Engineer: The target is the oxidoreductase HTATIP2 from Gastropoda, possibly a single domain of it: MADASDTDSRMERFKTLGRQAFVLGYTGEVGKMLVEELNKYKIFKRVVLIGRRQVPLNVGPEFEQAVVEFDRLTEHQEIFAGIDTGFCCLGTTRGQAGKAGFIKVDKDYVLAAAEVAKLQGCQHFSLVSSVGADKDSCILYKKTKGEVEEALRHMNFDRISIYRPG

The starting design is an 83-residue minibinder: NLFLKFLKKLLLILTFLQDDDDDPEGKQEYDYYLKFPDGGGYMYVIVYDNNKKKKVFDSDDDDDEEEDEEDVEFLLKLLKKMK

Co-folded model of the target and the binder:
């Protein structure tokens, strides 16, 4: 009972800060659920959903979709302006995208987005990774995830949160 | 899909608690290991606070630390209920 009251107070305090967020990978399973929760609780003043195409969504007016070419993300830095919090749920598989496509999506695009977001003032970056992420692994999936985690650790974000679902 | 429902709650709570100060002397790292009931998997969470500053105030710094512990205990209680 007291925990619920304290959580409500912190939620209302956070909302008054007028924070702005972006979400990468918002059409994936995790990303869809994140968007649902952000829409339900109205946590952020503005949420930018970054993707490759417009999709129909049932969300509030604080949400907007930004269509980008991920290979040219540095040419679209303005979509990150004013955003202090990033959520990255990007991911594919070797089977769906091939080895090079997997690395491009799960590593190159993630790190390019993190770098551009950092340059535009993003303070907190949250990454959905995977259990077994290990930059020294001989398994491509684990190695790629581990390399992304290690690279993010050395970017000068105020806070990095890494979620490894099993 | 209990894993994804738990992930939603974890992300929401951690987002609410992101406004803590940084430690200027170095990184503050902490982790959580959360196991879902019914063999539904687990979640390992690592947080790196590069600018988190530990405040030594006359005010109640214990509230901030207790708040973090209470949130973790809240999540653990939630996991037990999902059994």
């Amino acid at each position: 009972m007291a925990d619920a009251s304290d959580t409500d107070s912190r939620m209302e305090r956070f909302k008054t800060l007028g924070r702005q967020a972006f979400v990468l990978g918002y059409t994936g399973e995790v990303g869809k659920m994140l968007v649902e929760e952000l829409n339900k609780y109205k946590i952020f003043k503005r949420v930018v959903l970054i993707g490759r195409r417009q999709v129909p969504l049932n969300v509030g007016p604080e949400f907007e979709q930004a269509v980008v070419e991920f290979d040219r993300l540095t040419e679209h830095q303005e979509i990150f302006a004013g955003i202090d919090t990033g959520f990255c749920c990007l991911g594919t598989t070797r089977g769906q995208a091939g080895k090079a496509g997997f690395i491009k999506v799960d590593k190159d695009y993630v790190l390019a987005a993190a770098e551009v977001a950092k340059l535009q003032g993003c303070q907190h970056f949250s990454l959905v990774s995977s259990v077994g992420a290990d930059k020294d692994s001989c398994i491509l999936y684990k190695k790629t995830k581990g390399e992304v985690e290690e690279a993010l650790r050395h970017m000068n974000f105020d806070r990095i949160s890494i979620y490894r679902p099993g | 899909n209990l894993f994804l429902k738990f992930l939603k709650k974890l992300l929401l709570i951690l987002t609410f608690l992101q406004d803590d100060d940084d430690d200027p002397e170095g990184k503050q790292e902490y982790d959580y290991y959360l196991k879902f009931p019914d063999g539904g998997g687990y979640m390992y969470v690592i947080v790196y606070d590069n600018n988190k500053k530990k405040k030594v105030f006359d005010s109640d710094d214990d509230d901030d630390e207790e708040e973090d512990e209470e949130d973790v205990e809240f999540l653990l209680k939630l996991l037990k209920k999902m059994k």

Where does it sit?

Analyst: Its first helix lies against the target's Val30, Met33, Ile43 and Tyr163, while its second strand pairs with the target's strand from Ile160 to Arg164. All structures and outcomes here are computed, with nothing measured in a lab.

Engineer: What does F16T+Q18H+K27E+Y48F do to the binder?

Analyst: Computed binding is about level, so the start remains the running best. The pose shifts, Thr16 gives up phenylalanine's packing on the target's Met11 and Ile43, and His18 loses a hydrogen bond to the target's Arg159 backbone. Phe48 keeps tyrosine's contacts, and position 27 stays off the interface.

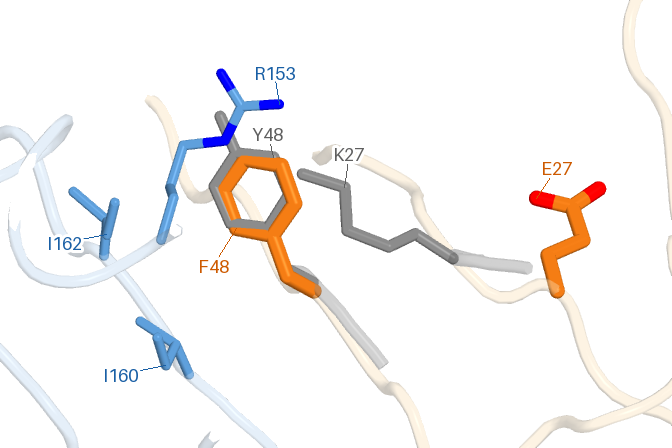
Y48F and K27E, with target Arg153, Ile160 and Ile162; old side chains are gray, new ones orange and target residues blue. Throughout, dashed lines are the polar contacts of just the one model drawn; some don't hold up in repeat predictions, and the text doesn't count them.

Engineer: And L11K+L17W+E70R?

Analyst: No clear change is predicted, and the start stays. That result is doubtful because the variant has no reliable pose. Lys11 puts a charge where leucine meets the target's Tyr163, but I can't call that harmless.

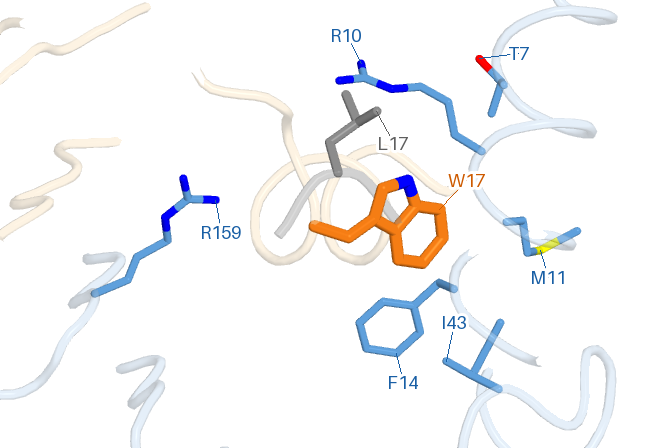
L17W, with target Arg10, Met11 and Phe14.

Engineer: What about L12I+L17Y+D21E+Y44E?

Analyst: The modelled interface improves, making this the running best. In a shifted pose, Ile12 packs against the target's Glu37, Leu38 and Ile43. Tyr17 trades a backbone bond to target Arg159 for packing on target Ala2 and Arg10 and a hydrogen bond to Asp6. Glu44 keeps the strand pairing and adds a salt bridge to target Arg164, while Glu21 makes no lasting contact. The credit can't be divided.

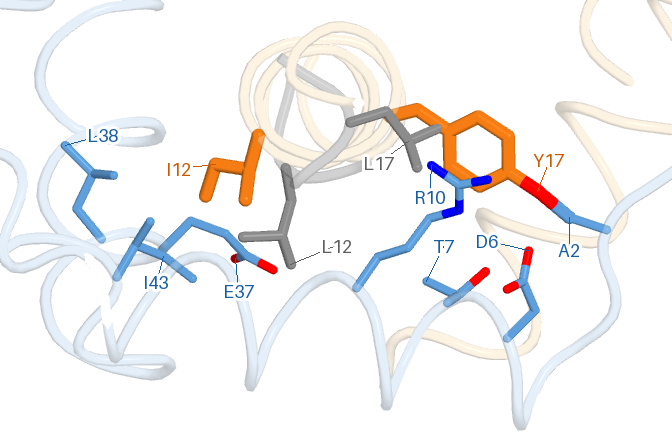
L12I and L17Y, with target Asp6, Arg10, Leu38 and Ile43.

Engineer: On that design, L10V+Y42F+V45T?

Analyst: It is expected to hurt badly and is dropped. No dependable pose emerges. In the running best, Leu10 and Val45 both touch the target's Tyr163, so shortening one and making the other polar may weaken that hydrophobic patch.

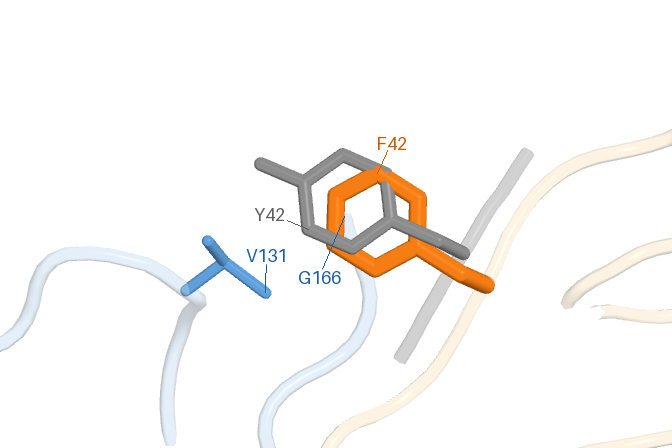
Y42F, with target Val131 and Gly166.

Engineer: How does K8Q+F16L+M43W fare?

Analyst: Computed binding goes down sharply, so it is set aside, its placement uncertain. Glutamine can't form Lys8's salt bridge to the target's Glu37, and tryptophan may crowd the space Met43 fills beside target Tyr163 and Pro165. Leu16's part is unclear.

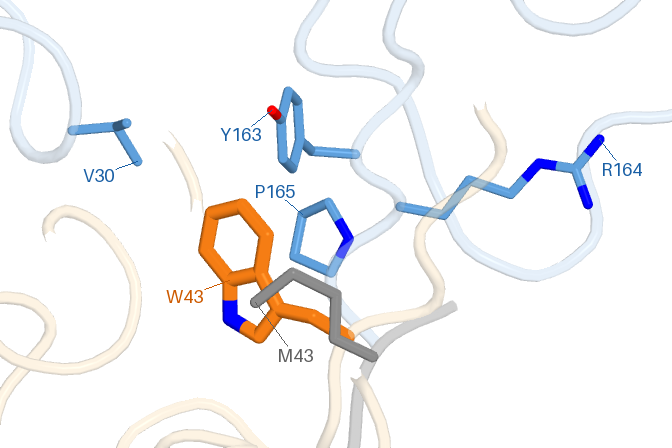
M43W, with target Tyr163, Arg164 and Pro165.

Engineer: What happens with Y42F+M43H?

Analyst: The modelled interaction gets weaker, and the running best stands. The pose is again unreliable. Tyr42 normally lies against the target's Val131 and Gly166, with Met43 next along the strand. Both ring replacements for Met43 accompany losses, hinting that a flexible chain fits better, though neither comes alone.

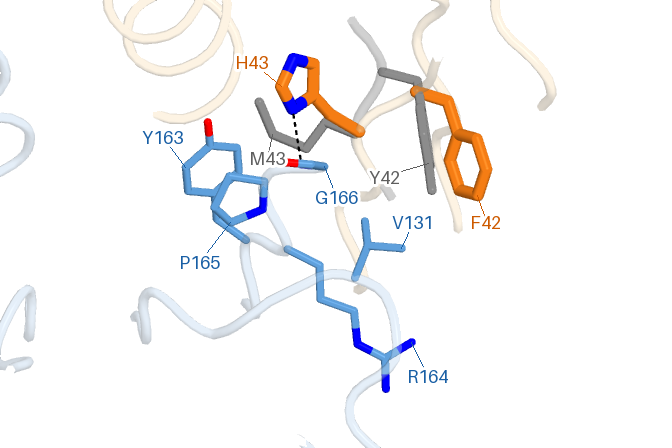
M43H and Y42F, with target Val131, Tyr163 and Gly166.

Engineer: And F16L+V47I?

Analyst: This pair is predicted to stabilize the complex and becomes the running best. Leu16 keeps the target's Met11 and Phe14, leaving Thr7 and Arg10 for Ile43, a more hydrophobic setting. Ile47 meets target Arg159 and Ser161 as valine does, with one more carbon. Either could contribute, and F16L evidently doesn't guarantee the earlier loss.

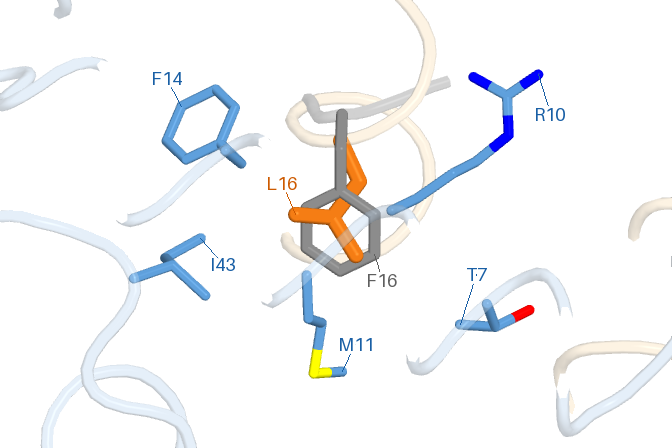
F16L, with target Met11, Phe14 and Ile43.

Engineer: What does F6L+D19Y give?

Analyst: The modelled interface deteriorates severely, so neither edit is kept. Asp19's salt bridge with the target's Arg19 is removed, while Phe6 has no lasting target contact to lose. Without a trustworthy pose, the cause stays open.

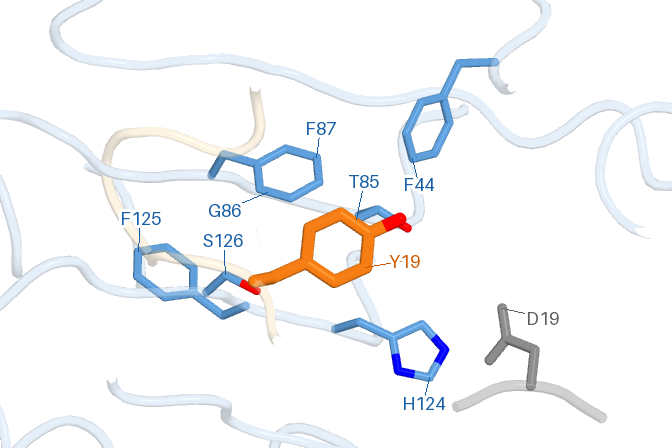
D19Y, with the variant overlaid on the earlier design's pose, and target Phe44, Phe87 and His124.

Engineer: And L14V+D19Y+Y42P?

Analyst: That is expected to hurt greatly, and it is discarded with no convincing pose. Valine shortens the side chain reaching the target's Tyr163. Proline lacks a backbone NH and may disturb the pairing between the binder's Tyr42 and target Gly166. Tyr19 can't be singled out.

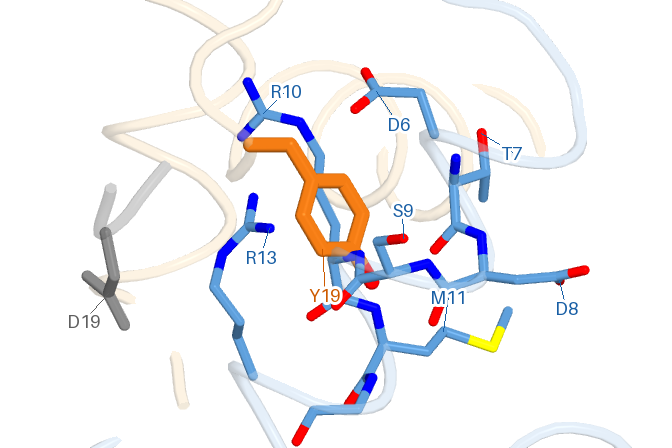
D19Y, with the variant overlaid on the earlier design's pose, and target Asp6, Arg10 and Met11.

Engineer: How about E44P+I47V?

Analyst: Computed binding goes down steeply, the pose is uncertain, and the running best holds. Val47 only restores the starting residue, so proline is the likelier cause. It removes Glu44's salt bridge to the target's Arg164, along with the backbone NH available for strand pairing.

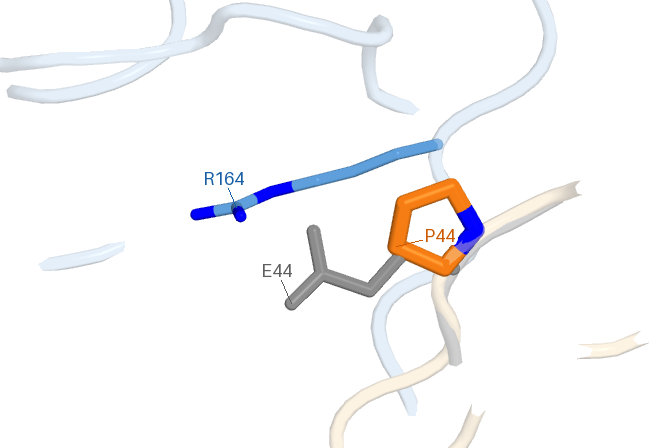
E44P, with target Arg164.

Engineer: What comes of L14F+L16W+D20Y?

Analyst: It is predicted to destabilize the complex and isn't adopted. Phe14 on the binder still touches the target's Tyr163, Trp16 keeps leucine's partners, and Tyr20 finds none. Elsewhere, the binder's Thr15 and Met82 lose packing on target Phe44 and Tyr41. The added bulk may push neighbours away.

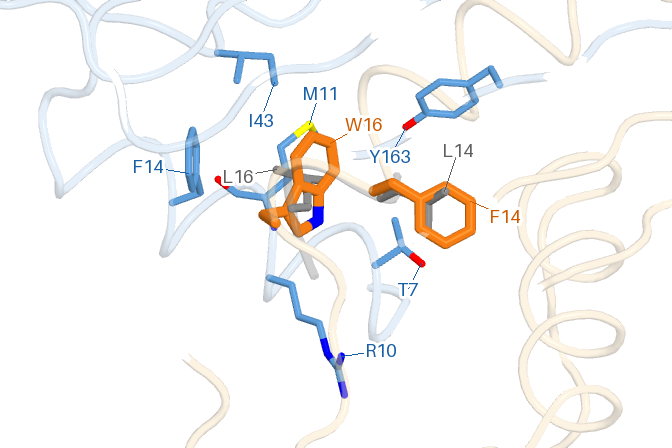
L16W and L14F, with target Met11, Phe14, Ile43 and Tyr163.

Engineer: And K8F+L10F?

Analyst: The modelled interaction gets weaker, so both are left behind. Phe8 adds packing on the target's Val30 and Leu34 but forfeits the Glu37 salt bridge, and the binder's Leu7 loses target Val30. Phe10 retains target Tyr163. As with K8Q, losing the charge may matter.

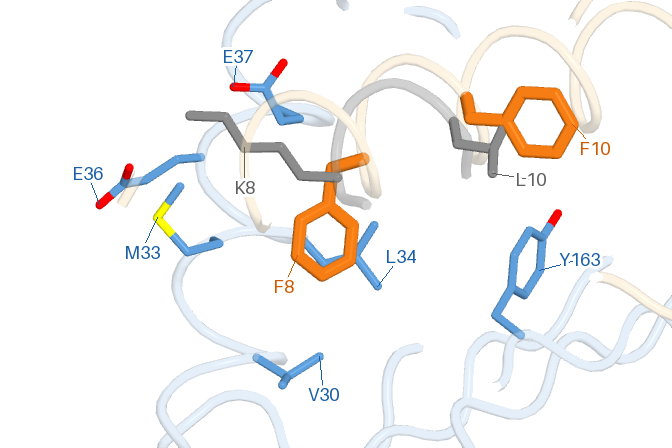
K8F and L10F, with target Val30, Glu37 and Tyr163.

Engineer: What about L7T+Y17N+I46V+K83D?

Analyst: The modelled interface deteriorates markedly, and nothing carries forward. Thr7 loses leucine's contacts with the target's Val30 and Tyr163. Asn17 exchanges packing on target Arg10 for a backbone bond to Arg159. Val46 stays paired with target Ile162 but no longer reaches Arg164, and Asp83 loses a bond to target Lys40. Thinner packing overall is a plausible explanation.

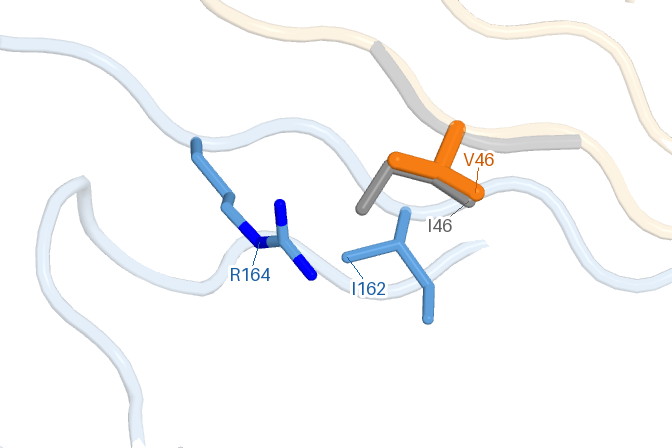
I46V, with target Ile162 and Arg164.

Engineer: How does L11F+Q18L+D19Y do?

Analyst: Computed binding goes up substantially, giving a new running best. Phe11 keeps the target's Leu34, Phe87 and Tyr163 and also reaches Val30 and Val128, apparently filling a hydrophobic pocket. Leu18 leaves target His124 but hydrogen-bonds to Arg159's backbone. Tyr19 replaces its predecessor's salt bridge with a hydrogen bond to target Arg19 and packs on target Phe14, Leu17 and His124. D19Y also appears in two heavy losses, so its value may depend on the accompanying edits.

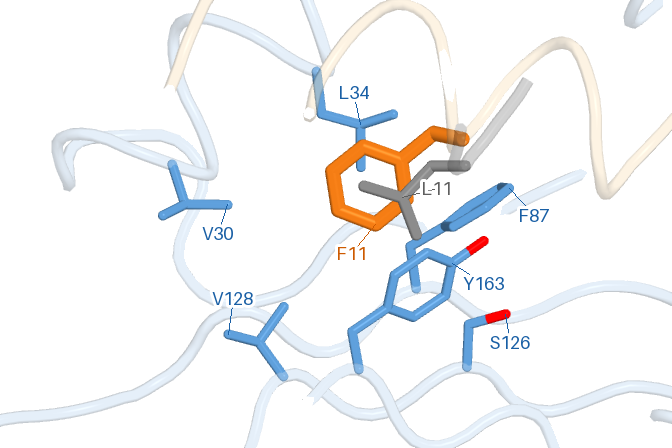
L11F, with target Val30, Leu34, Phe87, Val128 and Tyr163.

Engineer: From there, L16V+Y42K+Y48F+N51K?

Analyst: The modelled interaction gets much weaker, so the set is rejected. Lys51 loses asparagine's hydrogen bond and packing with the target's Asp158. Lys42 keeps its backbone bond to target Gly166 but not the packing. Val16 and Phe48 retain their partners, making the first two changes the more visible suspects.

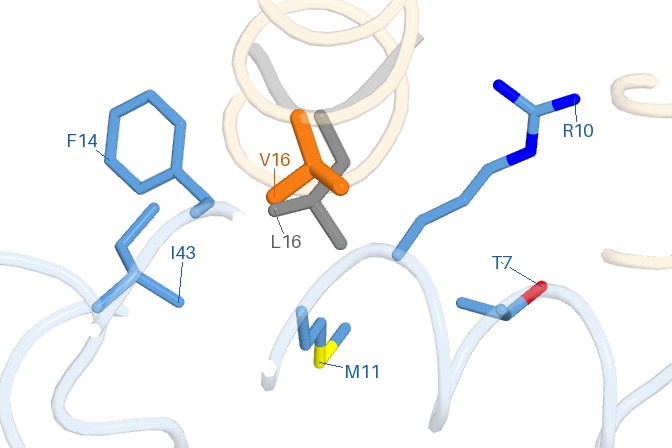
L16V, with target Arg10, Met11, Phe14 and Ile43.

Engineer: And N1M+T15L+L76K?

Analyst: This is predicted to destabilize the complex strongly, leaving the running best unchanged. Leu15 keeps the target's Phe14 but swaps Ile43 for Phe44, Met1 only grazes target Glu29, and the binder's Lys8 loses its bridge to target Glu36. Position 76 is off the interface, so lysine might disturb the binder's own fold, but the contacts don't settle it.

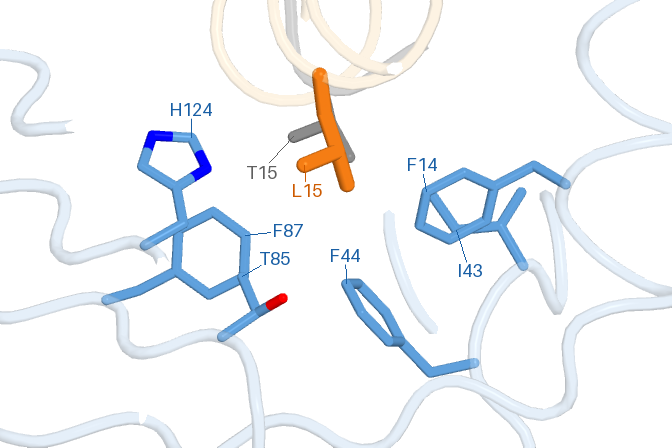
T15L, with target Phe14, Ile43 and Phe44.

Engineer: Which design comes out best overall?

Analyst: The one from round 14, carrying L11F+L12I+F16L+L17Y+Q18L+D19Y+D21E+Y44E+V47I. Its interface is confidently modelled, and its predicted binding is far above the start's: NLFLKFLKKLFIILTLYLYDEDDPEGKQEYDYYLKFPDGGGYMEVIIYDNNKKKKVFDSDDDDDEEEDEEDVEFLLKLLKKMK

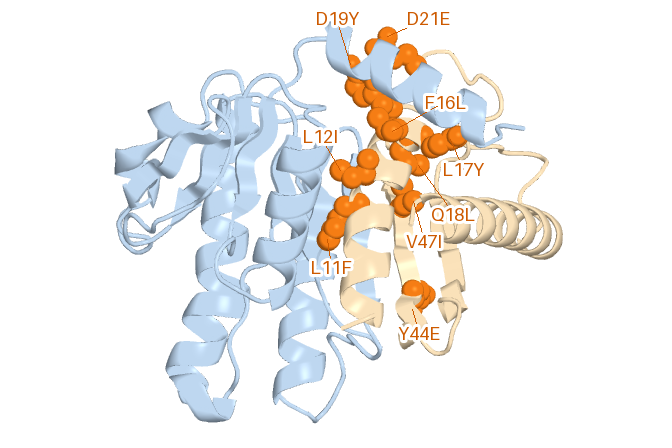
The whole final complex, with the target pale blue, the binder pale orange and side chains that differ from the start as orange spheres.

Engineer: So what does this target want from a binder?

Analyst: The predictions favor a hydrophobic helix beside a paired strand, though grouped edits make each preference tentative. On the helix, they favor Phe11 in the pocket by target Phe87 and Val128, leucines at 7, 10 and 14 around target Tyr163, and Leu16 against target Met11, Phe14 and Ile43. Tyr17 and Tyr19 combine packing with hydrogen bonds, and Lys8 complements the target's Glu36 and Glu37.

Along the strand, they favor intact backbone bonds from binder positions 42 to 50, with flexible Met43, acidic Glu44 facing target Arg164 and branched hydrophobic residues at 45 to 47, followed by Asn51 at target Asp158. They disfavor proline in that strand, loss of the charge at 8, smaller or polar residues around target Tyr163, and extra bulk that reaches no new partner.